# Binding a Hydrophobic Patch on an SRPBCC Protein: A Minibinder Case Study

The target is an SRPBCC domain-containing protein from *Oligoflexus*; the sequence shown may be one domain of it. Proteins of this superfamily typically share a fold built around a deep, largely hydrophobic pocket.

Target sequence: MVMPSMFQAEVQDSLVIQASKRQVFNTLLQWSTFPEWNPYITRIDGKPEVGQDINVVFFMGMGPRMPLRCKVLTADAQKTTLSWEYKAPLPWLYTAQHSFVIQEIHPGQCQITQKEAMQGLFACRLLGFLHGILRKRFQLMHAALRKQVKRSAA

The site combines three surfaces. Helical residues W92, L93, F122, R125, F129, L130 and I133 supply much of its greasy area. Strand residues M66, P67, L68, R69 and Y86 form an edge, and loop residues M60, M62, G63, P64, R65, P89, L90 and L121 fill in around them. The surface is mostly nonpolar, with a few arginines.

The binder is a 66-residue minibinder made of three helices.

Starting design: DEAESILRVILFFVDRMSEEKRKEIAELIKEAIKIVKKALKNNNKKPEAKEEVLRMLEKILKRLLK

The predicted pose of the binder on its target:
Amino acid sequence: MVMPSMFQAEVQDSLVIQASKRQVFNTLLQWSTFPEWNPYITRIDGKPEVGQDINVVFFMGMGPRMPLRCKVLTADAQKTTLSWEYKAPLPWLYTAQHSFVIQEIHPGQCQITQKEAMQGLFACRLLGFLHGILRKRFQLMHAALRKQVKRSAA
Amino acid sequence: DEAESILRVILFFVDRMSEEKRKEIAELIKEAIKIVKKALKNNNKKPEAKEEVLRMLEKILKRLLK
């Protein structure tokens, strides 16, 4: 069934970090540290290898944690990309692709972009208040990542 | 039970939204219920999953309407 555009959504945020793309990507892959610093993705269990199942725990700032079993789509150290997919048991209910892309602007300066592309009933555009909350979570995570990159470099 | 985790988050935020927003979203959930029911008529694959989705949507609608 083809989804009407009202059941598709995309949320993204970007931040410039004064560090190499390698430094930022390495920090992003240190999943064991996430409970200590990451305000949005509080835990990931699994390996960052294409095709692997991972358990990703999201926190929207209040309320219950949201653990989701995802599948890694990309984990490319050369392109500094990491992405995974979530599929609800009934795909038209909710599917989502979550990605991180880190692009070098200048030596020692890069931009991270986090994006979630969503499809299905729970991606409904009239639930835009949830999408705004999600964008704020991306922003908070990016600020925390910037701080964590500094700590890792020290 | 990943669907339950998503449902709990949705219901948490539903409880905290304005009545005006609840009414707007309730109409959307009614449309979603119609879509699920039509899918059950037209496609018999995995009817248990579709029935579970329907139960979730009905819980959301009930909470939206109090």

In its modelled complex, helix 1 runs along the strand edge and the methionine loop, helix 2 faces the target's F129, L121 and W92, and helix 3 reaches L90, L93 and F122. All structures and all binding outcomes described here are computed; none has been measured. Each candidate is compared with the baseline, the best design so far.

## 1. E2P and F13I

Binding of the binder after E2P and F13I, both in helix 1, is predicted to be worse than that of the baseline, which stays in place. In the baseline, E2 touches the target's L68, R69 and Y86 and its side chain hydrogen-bonds to the backbone of R69. F13 lies against M60, M62, F129, L130 and I133. With the replacements, the model no longer places the binder confidently. Proline has no side-chain group to replace that hydrogen bond, and isoleucine lacks an aromatic ring; either loss may contribute.

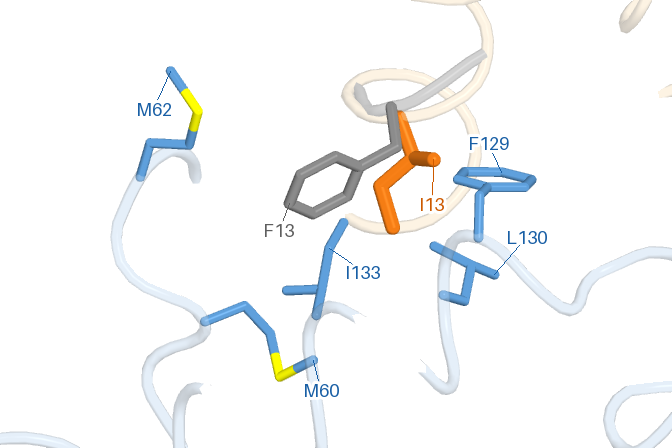
Close-up of F13I laid onto the earlier design's pose, with the old side chain in gray, the new one in orange and target residues M60, M62, F129, L130 and I133 in blue. Only one of the repeated predictions is pictured each time, with dashes for its possible hydrogen bonds; the text follows the consensus of the predictions, so the two can differ.

## 2. S5T, I10L, F13L and I60V

Our model estimates that S5T, I10L and F13L in helix 1, together with I60V in helix 3, diminish binding, so the baseline is unchanged. S5 sits on the target's M66 and P67, I10 and I60 both meet F122, and F13 fills the M60–I133 region. None of these contacts can be read reliably in the variant. Three of the four replacements are conservative; the loss of the aromatic ring at position 13 is the largest chemical change and a plausible, unproven cause.

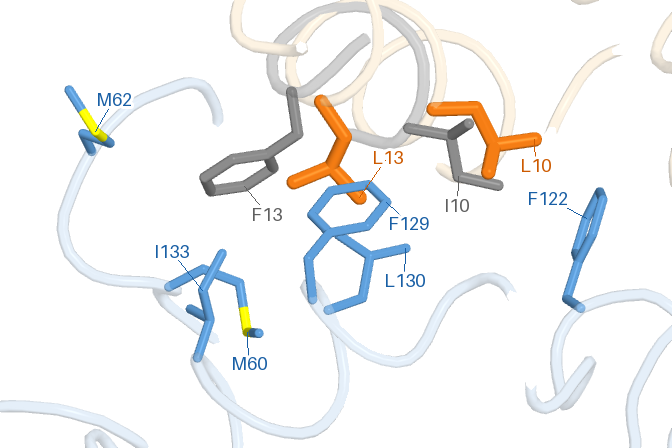
Close-up of F13L and I10L laid onto the earlier design's pose, with target residues M60, M62, F122, F129, L130 and I133.

## 3. F12R and A32W

Carrying F12R in helix 1 and A32W in helix 2, the binder is predicted to bind worse than the baseline, and neither replacement is kept. F12 rests on the target's M62, G63 and P64, while A32 touches L121. The model gives no trustworthy placement for the new side chains. Arginine would bring a positive charge to a largely nonpolar spot, which may be costly; the contacts do not show what the tryptophan contributes.

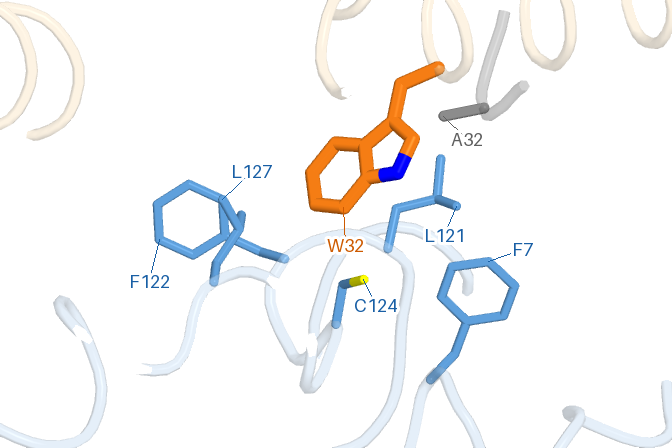
Close-up of A32W, with target residues F7, L121, F122, C124 and L127.

## 4. E2S, S5R, I25F and L28V

The variant with E2S and S5R in helix 1 and I25F and L28V in helix 2 is thought to leave this binder less able to bind the target. The baseline stands. Before the change, E2 contacts L68, R69 and Y86, S5 contacts M66 and P67, I25 meets F129, and L28 meets L126. Afterwards the interface is too uncertain to interpret. A charged arginine facing M66 and P67 is one likely burden, but four simultaneous changes cannot be separated.

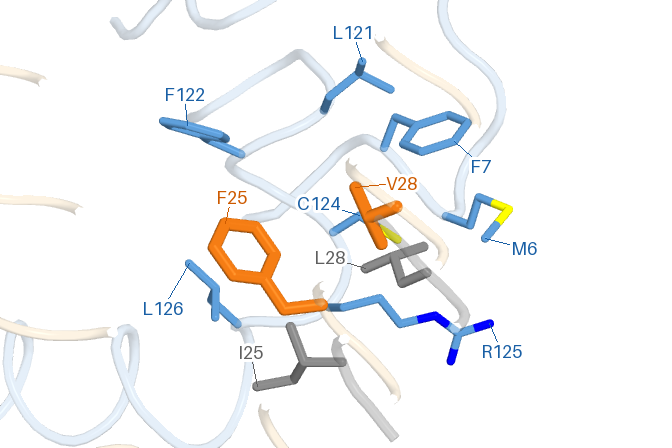
Close-up of L28V and I25F, with target residues M6, F7, L121, F122, C124, R125 and L126.

## 5. R8M and A49F

Predicted binding after R8M in helix 1 and A49F in helix 3 is worse than that of the baseline, which remains. Both original residues are peripheral: R8 only grazes the target's P64, and A49 only grazes L90. The two replacements add nonpolar surface, yet the model loses confidence in the whole arrangement. The contacts do not explain why.

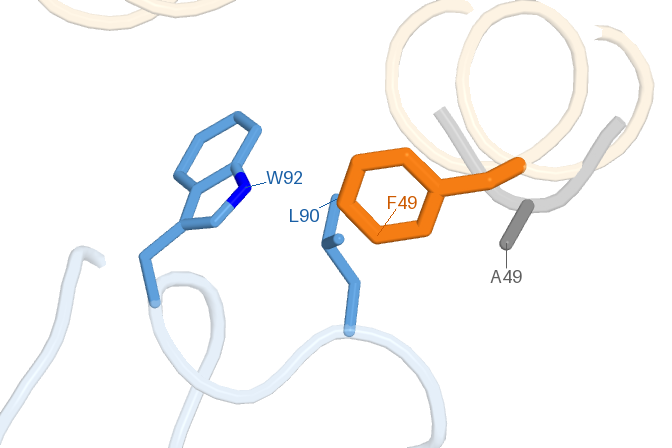
Close-up of A49F laid onto the earlier design's pose, with target residues L90 and W92.

## 6. F12L, K21R, L28A and A49I

Our model estimates that F12L in helix 1, K21R and L28A in helix 2, and A49I in helix 3 diminish binding. The baseline therefore stays. F12 covers the target's M62, G63 and P64, L28 covers L126, A49 has a marginal contact with L90, and K21 has no lasting contact. No dependable pose emerges for the variant. L28A removes much of a nonpolar side chain and F12L removes an aromatic ring, so lost hydrophobic contact is a reasonable inference.

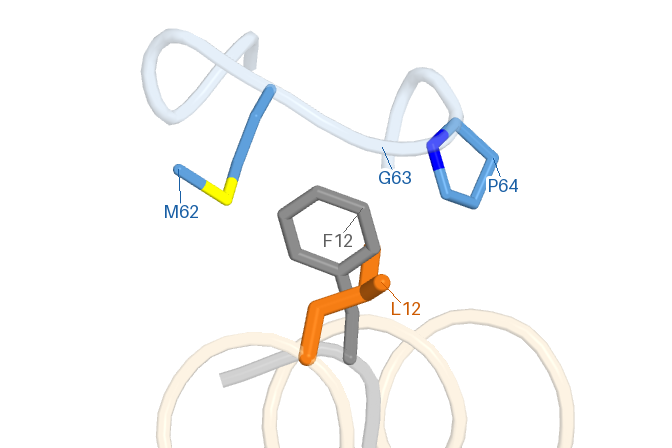
Close-up of F12L, with target residues M62, G63 and P64.

## 7. I25F and I29V

Carrying I25F and I29V, both in helix 2, the binder is predicted to bind far better than the baseline, and it becomes the new baseline. Residue 25 contacts the target's F129 before and after; position 29 has no steady contact in either case. Elsewhere, V9 gains P64, E24 gains F129 and L28 gains F122, while E2 loses L68, I6 loses Y86 and F13 loses L130. A larger aromatic side chain beside F129 may help, although the pair was not tested apart.

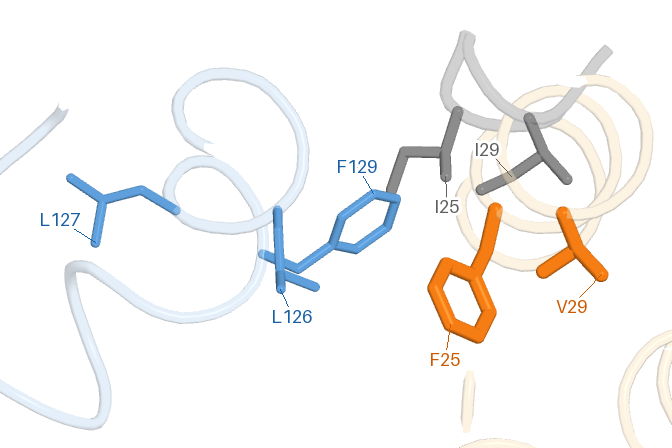
Close-up of I25F and I29V, with target residues L126, L127 and F129.

## 8. F13Y and L28M

The variant with F13Y in helix 1 and L28M in helix 2 is thought to leave this binder about as able to bind the target, so the baseline is retained. Y13 keeps the contacts of F13 with M60 and M62, and its side chain adds hydrogen bonds to the backbone of both. M28 keeps L28's contacts with F122 and R125 and adds L126. The preserved aromatic ring probably matters at position 13; the extra contacts bring no clear predicted gain.

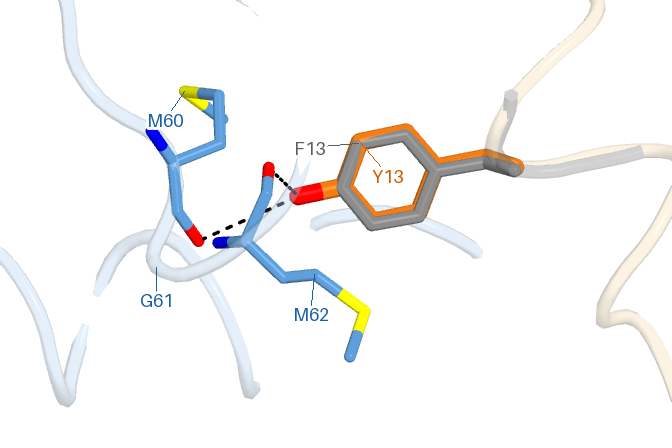
Close-up of F13Y, with target residues M60, G61 and M62.

## 9. E24F and A39W

Binding of the binder after E24F and A39W, both in helix 2, is predicted to be far worse than that of the baseline, which holds its place. E24 contacts the target's F129 and A39 contacts W92. Two large aromatic side chains might seem suited to these aromatic neighbors, but the variant yields no reliable complex. The contacts leave the cause open.

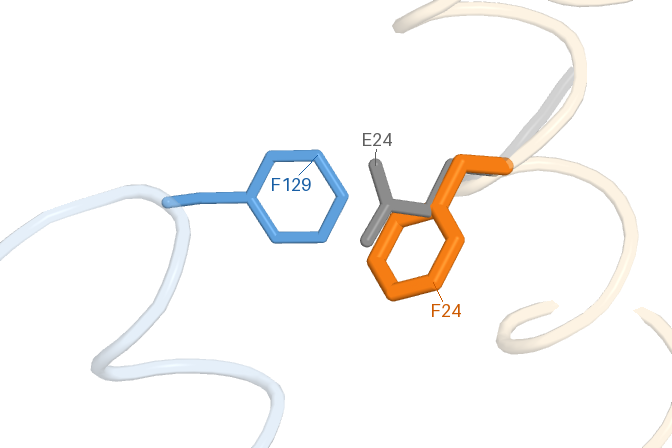
Close-up of E24F laid onto the earlier design's pose, with target residue F129.

## 10. F13V and V36S

Our model estimates that F13V in helix 1 and V36S in helix 2 strongly diminish binding, and the baseline is kept. F13 lies on the target's M60 and M62; V36 lies on L90. Neither contact survives in a form the model trusts. Valine is much smaller than phenylalanine, and serine is polar where L90 offers only a nonpolar surface, so both changes plausibly weaken hydrophobic contact.

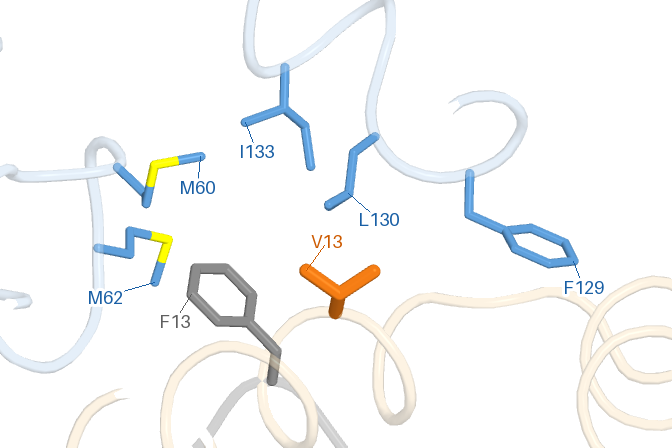
Close-up of F13V, with target residues M60, M62, F129, L130 and I133.

## 11. F12K, L28F, V36R and K50Q

Carrying F12K in helix 1, L28F and V36R in helix 2, and K50Q in helix 3, the binder is predicted to bind far worse than the baseline. None of the four is adopted. F12 covers M62, G63 and P64, L28 touches F122 and R125, and both V36 and K50 touch L90. The variant's pose is unresolved. Two of the replacements put positive charge where nonpolar side chains had been, a likely though unisolated penalty.

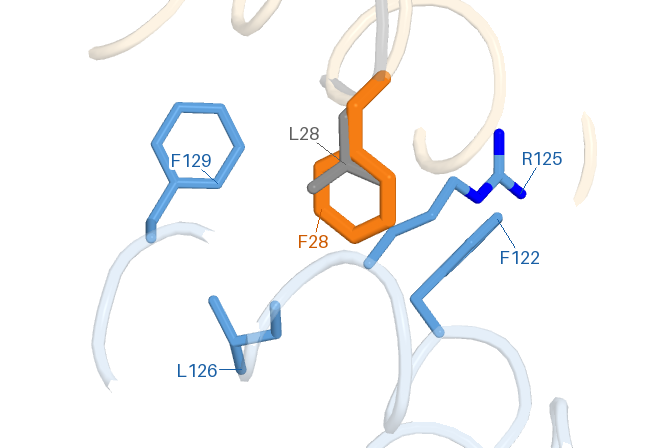
Close-up of L28F laid onto the earlier design's pose, with target residues F122, R125, L126 and F129.

## 12. S5N, E20K, E31R and K37E

The variant with S5N in helix 1 and E20K, E31R and K37E in helix 2 is thought to leave this binder far less able to bind the target, and the baseline persists. S5 contacts P67, and E31 forms a salt bridge with the target's R125; E20 and K37 have no steady contact. The new interface cannot be read with confidence. E31R would replace an attraction to R125 with a repulsion between like charges, which may account for part of the loss.

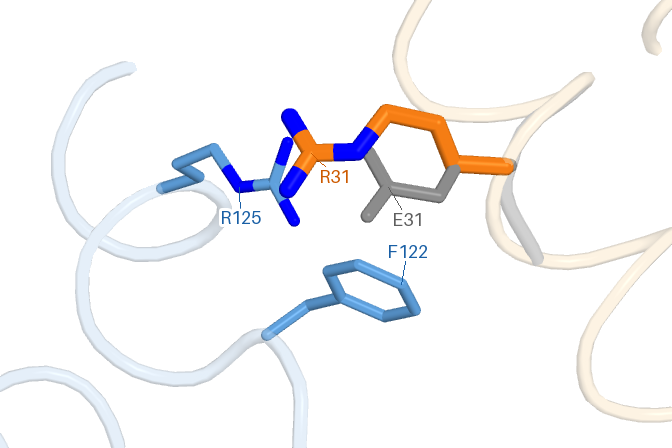
Close-up of E31R laid onto the earlier design's pose, with target residues F122 and R125.

## 13. K21E and I35R

Binding of the binder after K21E and I35R, both in helix 2, is predicted to be better than that of the baseline, so this candidate takes over that role. E21 contacts the target's F129, which K21 only grazed. R35 keeps I35's contact with W92 but gives up L121. F13 gains F129, L130 and I133, while E24 and F25 lose F129 and E31 loses its salt bridge with R125. The fuller contact around F13 may outweigh these losses, but credit cannot be divided between the replacements.

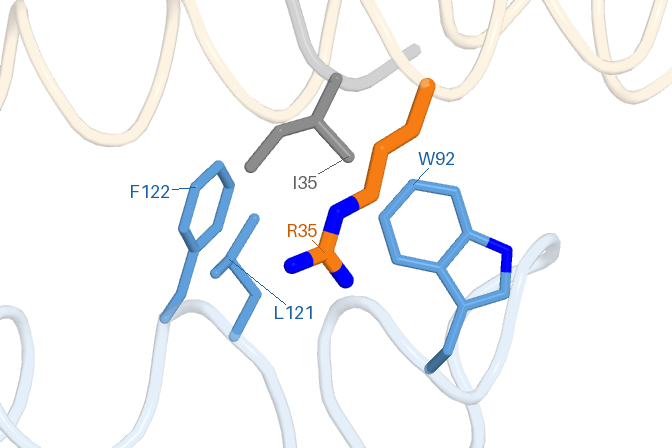
Close-up of I35R, with target residues W92, L121 and F122.

## 14. F13G, R16K, R35K and V36A

Our model estimates that F13G and R16K in helix 1, with R35K and V36A in helix 2, strongly diminish binding; the baseline does not move. G13 merely grazes F129, where F13 had contacted M60, M62, F129, L130 and I133. K16 loses marginal contacts with M62 and F129, K35 still meets W92, and A36 makes only weak contact with L90 and W92. E2 gains a salt bridge with R69 but loses its hydrogen bond to that residue's backbone. Removing the entire side chain at position 13 is the likeliest main cause.

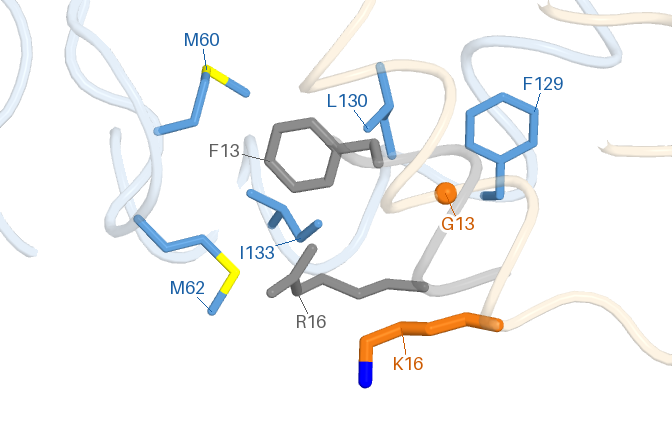
Close-up of F13G and R16K, with target residues M60, M62, F129, L130 and I133.

## 15. E2S, S5N, R16K and A39E

Carrying E2S, S5N and R16K in helix 1 and A39E in helix 2, the binder is predicted to bind better than the baseline and replaces it. S2 keeps a side-chain hydrogen bond to the backbone of R69 and adds L68 and Y86. N5 keeps P67 and adds a hydrogen bond to its backbone. K16 now contacts M62, and E39 both touches and hydrogen-bonds to W92. A3 gains P89 and I6 gains M66 and Y86, though V9 loses P64. The added polar contacts may help as a group; no single replacement is isolated.

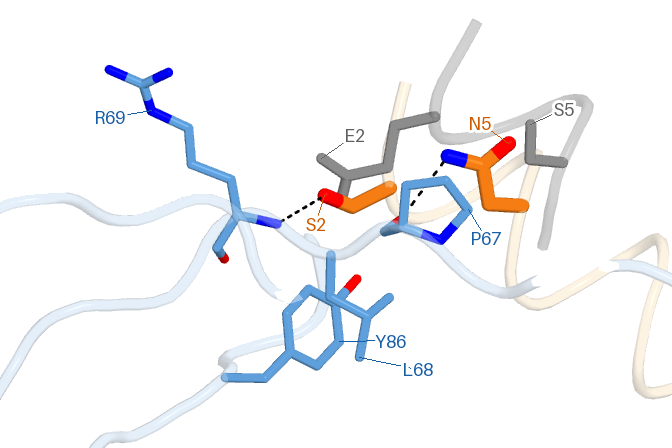
Close-up of E2S and S5N, with target residues P67, L68, R69 and Y86.

## 16. F13L and F25M

The variant with F13L in helix 1 and F25M in helix 2 is thought to leave this binder far less able to bind the target, and the baseline is preserved. L13 keeps F129 and L130 but loses M60, M62 and I133. M25 retains F25's contact with F122. S2 loses all its listed contacts with L68, R69 and Y86, while I6 gains Y94 and L126 and I10 gains F122. Losing two aromatic rings from a nonpolar interface is a plausible reason.

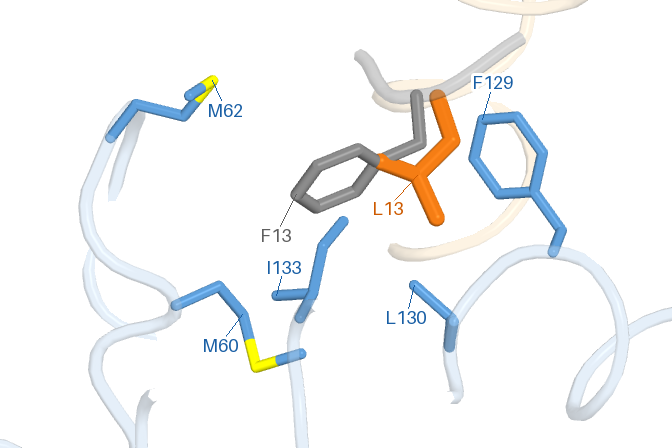
Close-up of F13L, with target residues M60, M62, F129, L130 and I133.

## 17. N5W and F12Y

Binding of the binder after N5W and F12Y, both in helix 1, is predicted to be far worse than that of the baseline, which continues unchanged. W5 still touches P67 but loses the hydrogen bond to its backbone. Y12 keeps all of F12's contacts with M62, G63 and P64. Nearby, S2 loses L68 and Y86 and A3 loses P89, while V9 gains P64 and A32 gains W92. The bulk of tryptophan may disturb this edge, though the tyrosine's share is unknown.

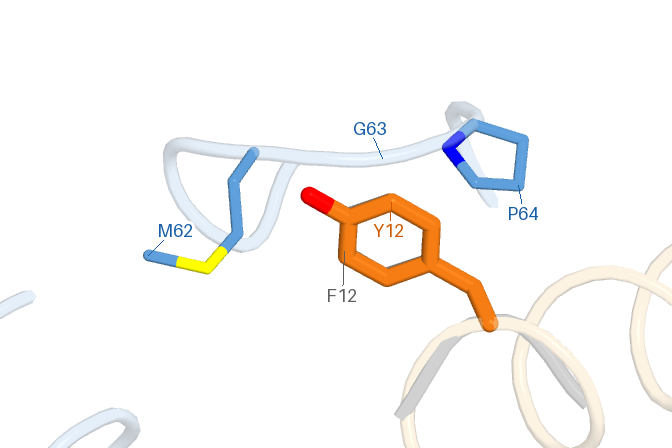
Close-up of F12Y, with target residues M62, G63 and P64.

## 18. E31R and K46M

Our model estimates that E31R in helix 2 and K46M in a loop leave binding about the same, so the baseline is not replaced. Residue 31 contacts L121 either way. M46 gains only glancing contact with P89 and L90, and A32 gains W92. In this baseline E31 no longer has a salt bridge to lose, which may be why reversing its charge matters little.

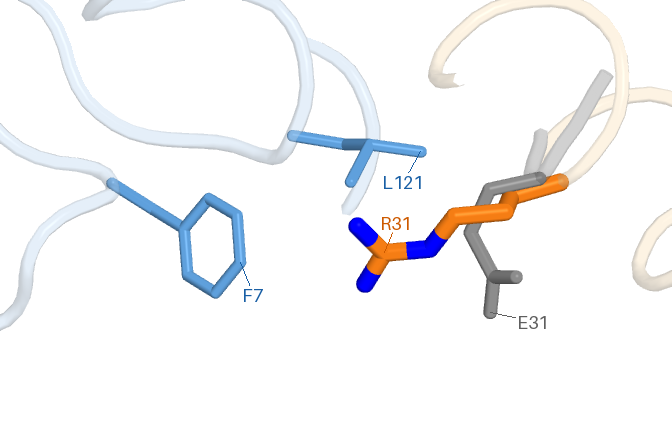
Close-up of E31R, with target residues F7 and L121.

## 19. V9N, E31M, R35Y and L57E

Carrying V9N in helix 1, E31M and R35Y in helix 2, and L57E in helix 3, the binder is predicted to bind far worse than the baseline, which is left as it was. V9 touches M66, E31 touches L121, R35 touches W92 and L57 touches F122. The variant has no pose firm enough to analyze. Placing polar asparagine against M66 and charged glutamate against F122 probably costs hydrophobic contact.

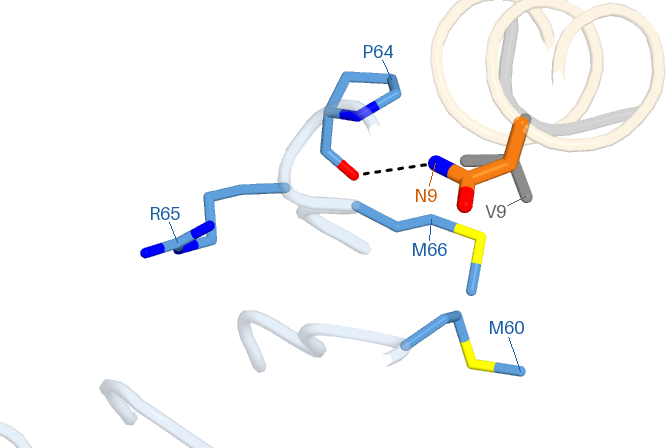
Close-up of V9N, with target residues M60, P64, R65 and M66.

## The best design

The overall best is the candidate carrying E2S, S5N, R16K and A39E on top of I25F, I29V, K21E and I35R. It is predicted to bind far better than the starting design, with a confidently modelled interface.

Final design: DSAENILRVILFFVDKMSEEERKEFAELVKEAIKRVKKELKNNNKKPEAKEEVLRMLEKILKRLLK

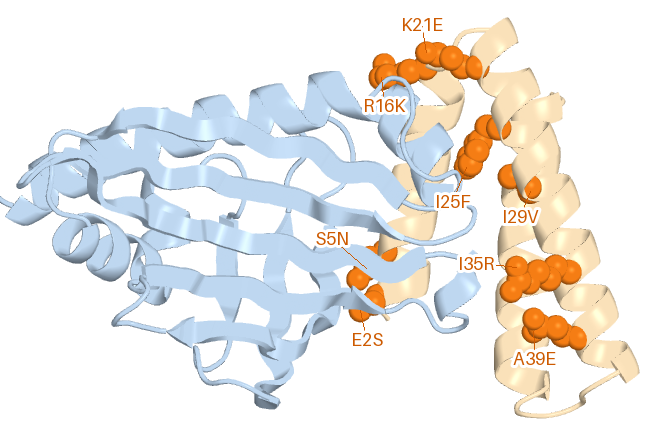
The whole final complex, with the target in pale blue, the binder in pale orange and the side chains that differ from the start as orange spheres.

## What this target wants from a binder

The predictions favor an aromatic side chain at position 13, set among the target's M60, M62, F129, L130 and I133. Tyrosine holds its ground there, while every candidate with isoleucine, leucine, valine or glycine falls behind. Phenylalanine is also the safest choice at position 12, against M62, G63 and P64, though each alternative arrived with other changes. Position 25 appears to suit phenylalanine near F122 and F129, but its one gain came with I29V, and an earlier group containing it did worse.

Along the strand edge, small polar side chains at positions 2 and 5 can hydrogen-bond to the backbones of R69 and P67. Serine and asparagine do so in the best design, although each also appears in a losing group. Proline at 2, and arginine or tryptophan at 5, are poor bets.

Near W92, arginine at 35 and glutamate at 39 belong to improved candidates, whereas tryptophan at 39 and tyrosine at 35 belong to losing ones. Nonpolar side chains look preferable at 9, 36 and 57, facing M66, W92 and F122. At 31, avoid positive charge when the binder's pose brings that residue close to R125; otherwise the position seems tolerant of arginine. Above all, the predictions favor keeping the aromatic core of helix 1 and adding polar contacts around its edges, rather than putting charge into the greasy center or bulk wherever space seems available.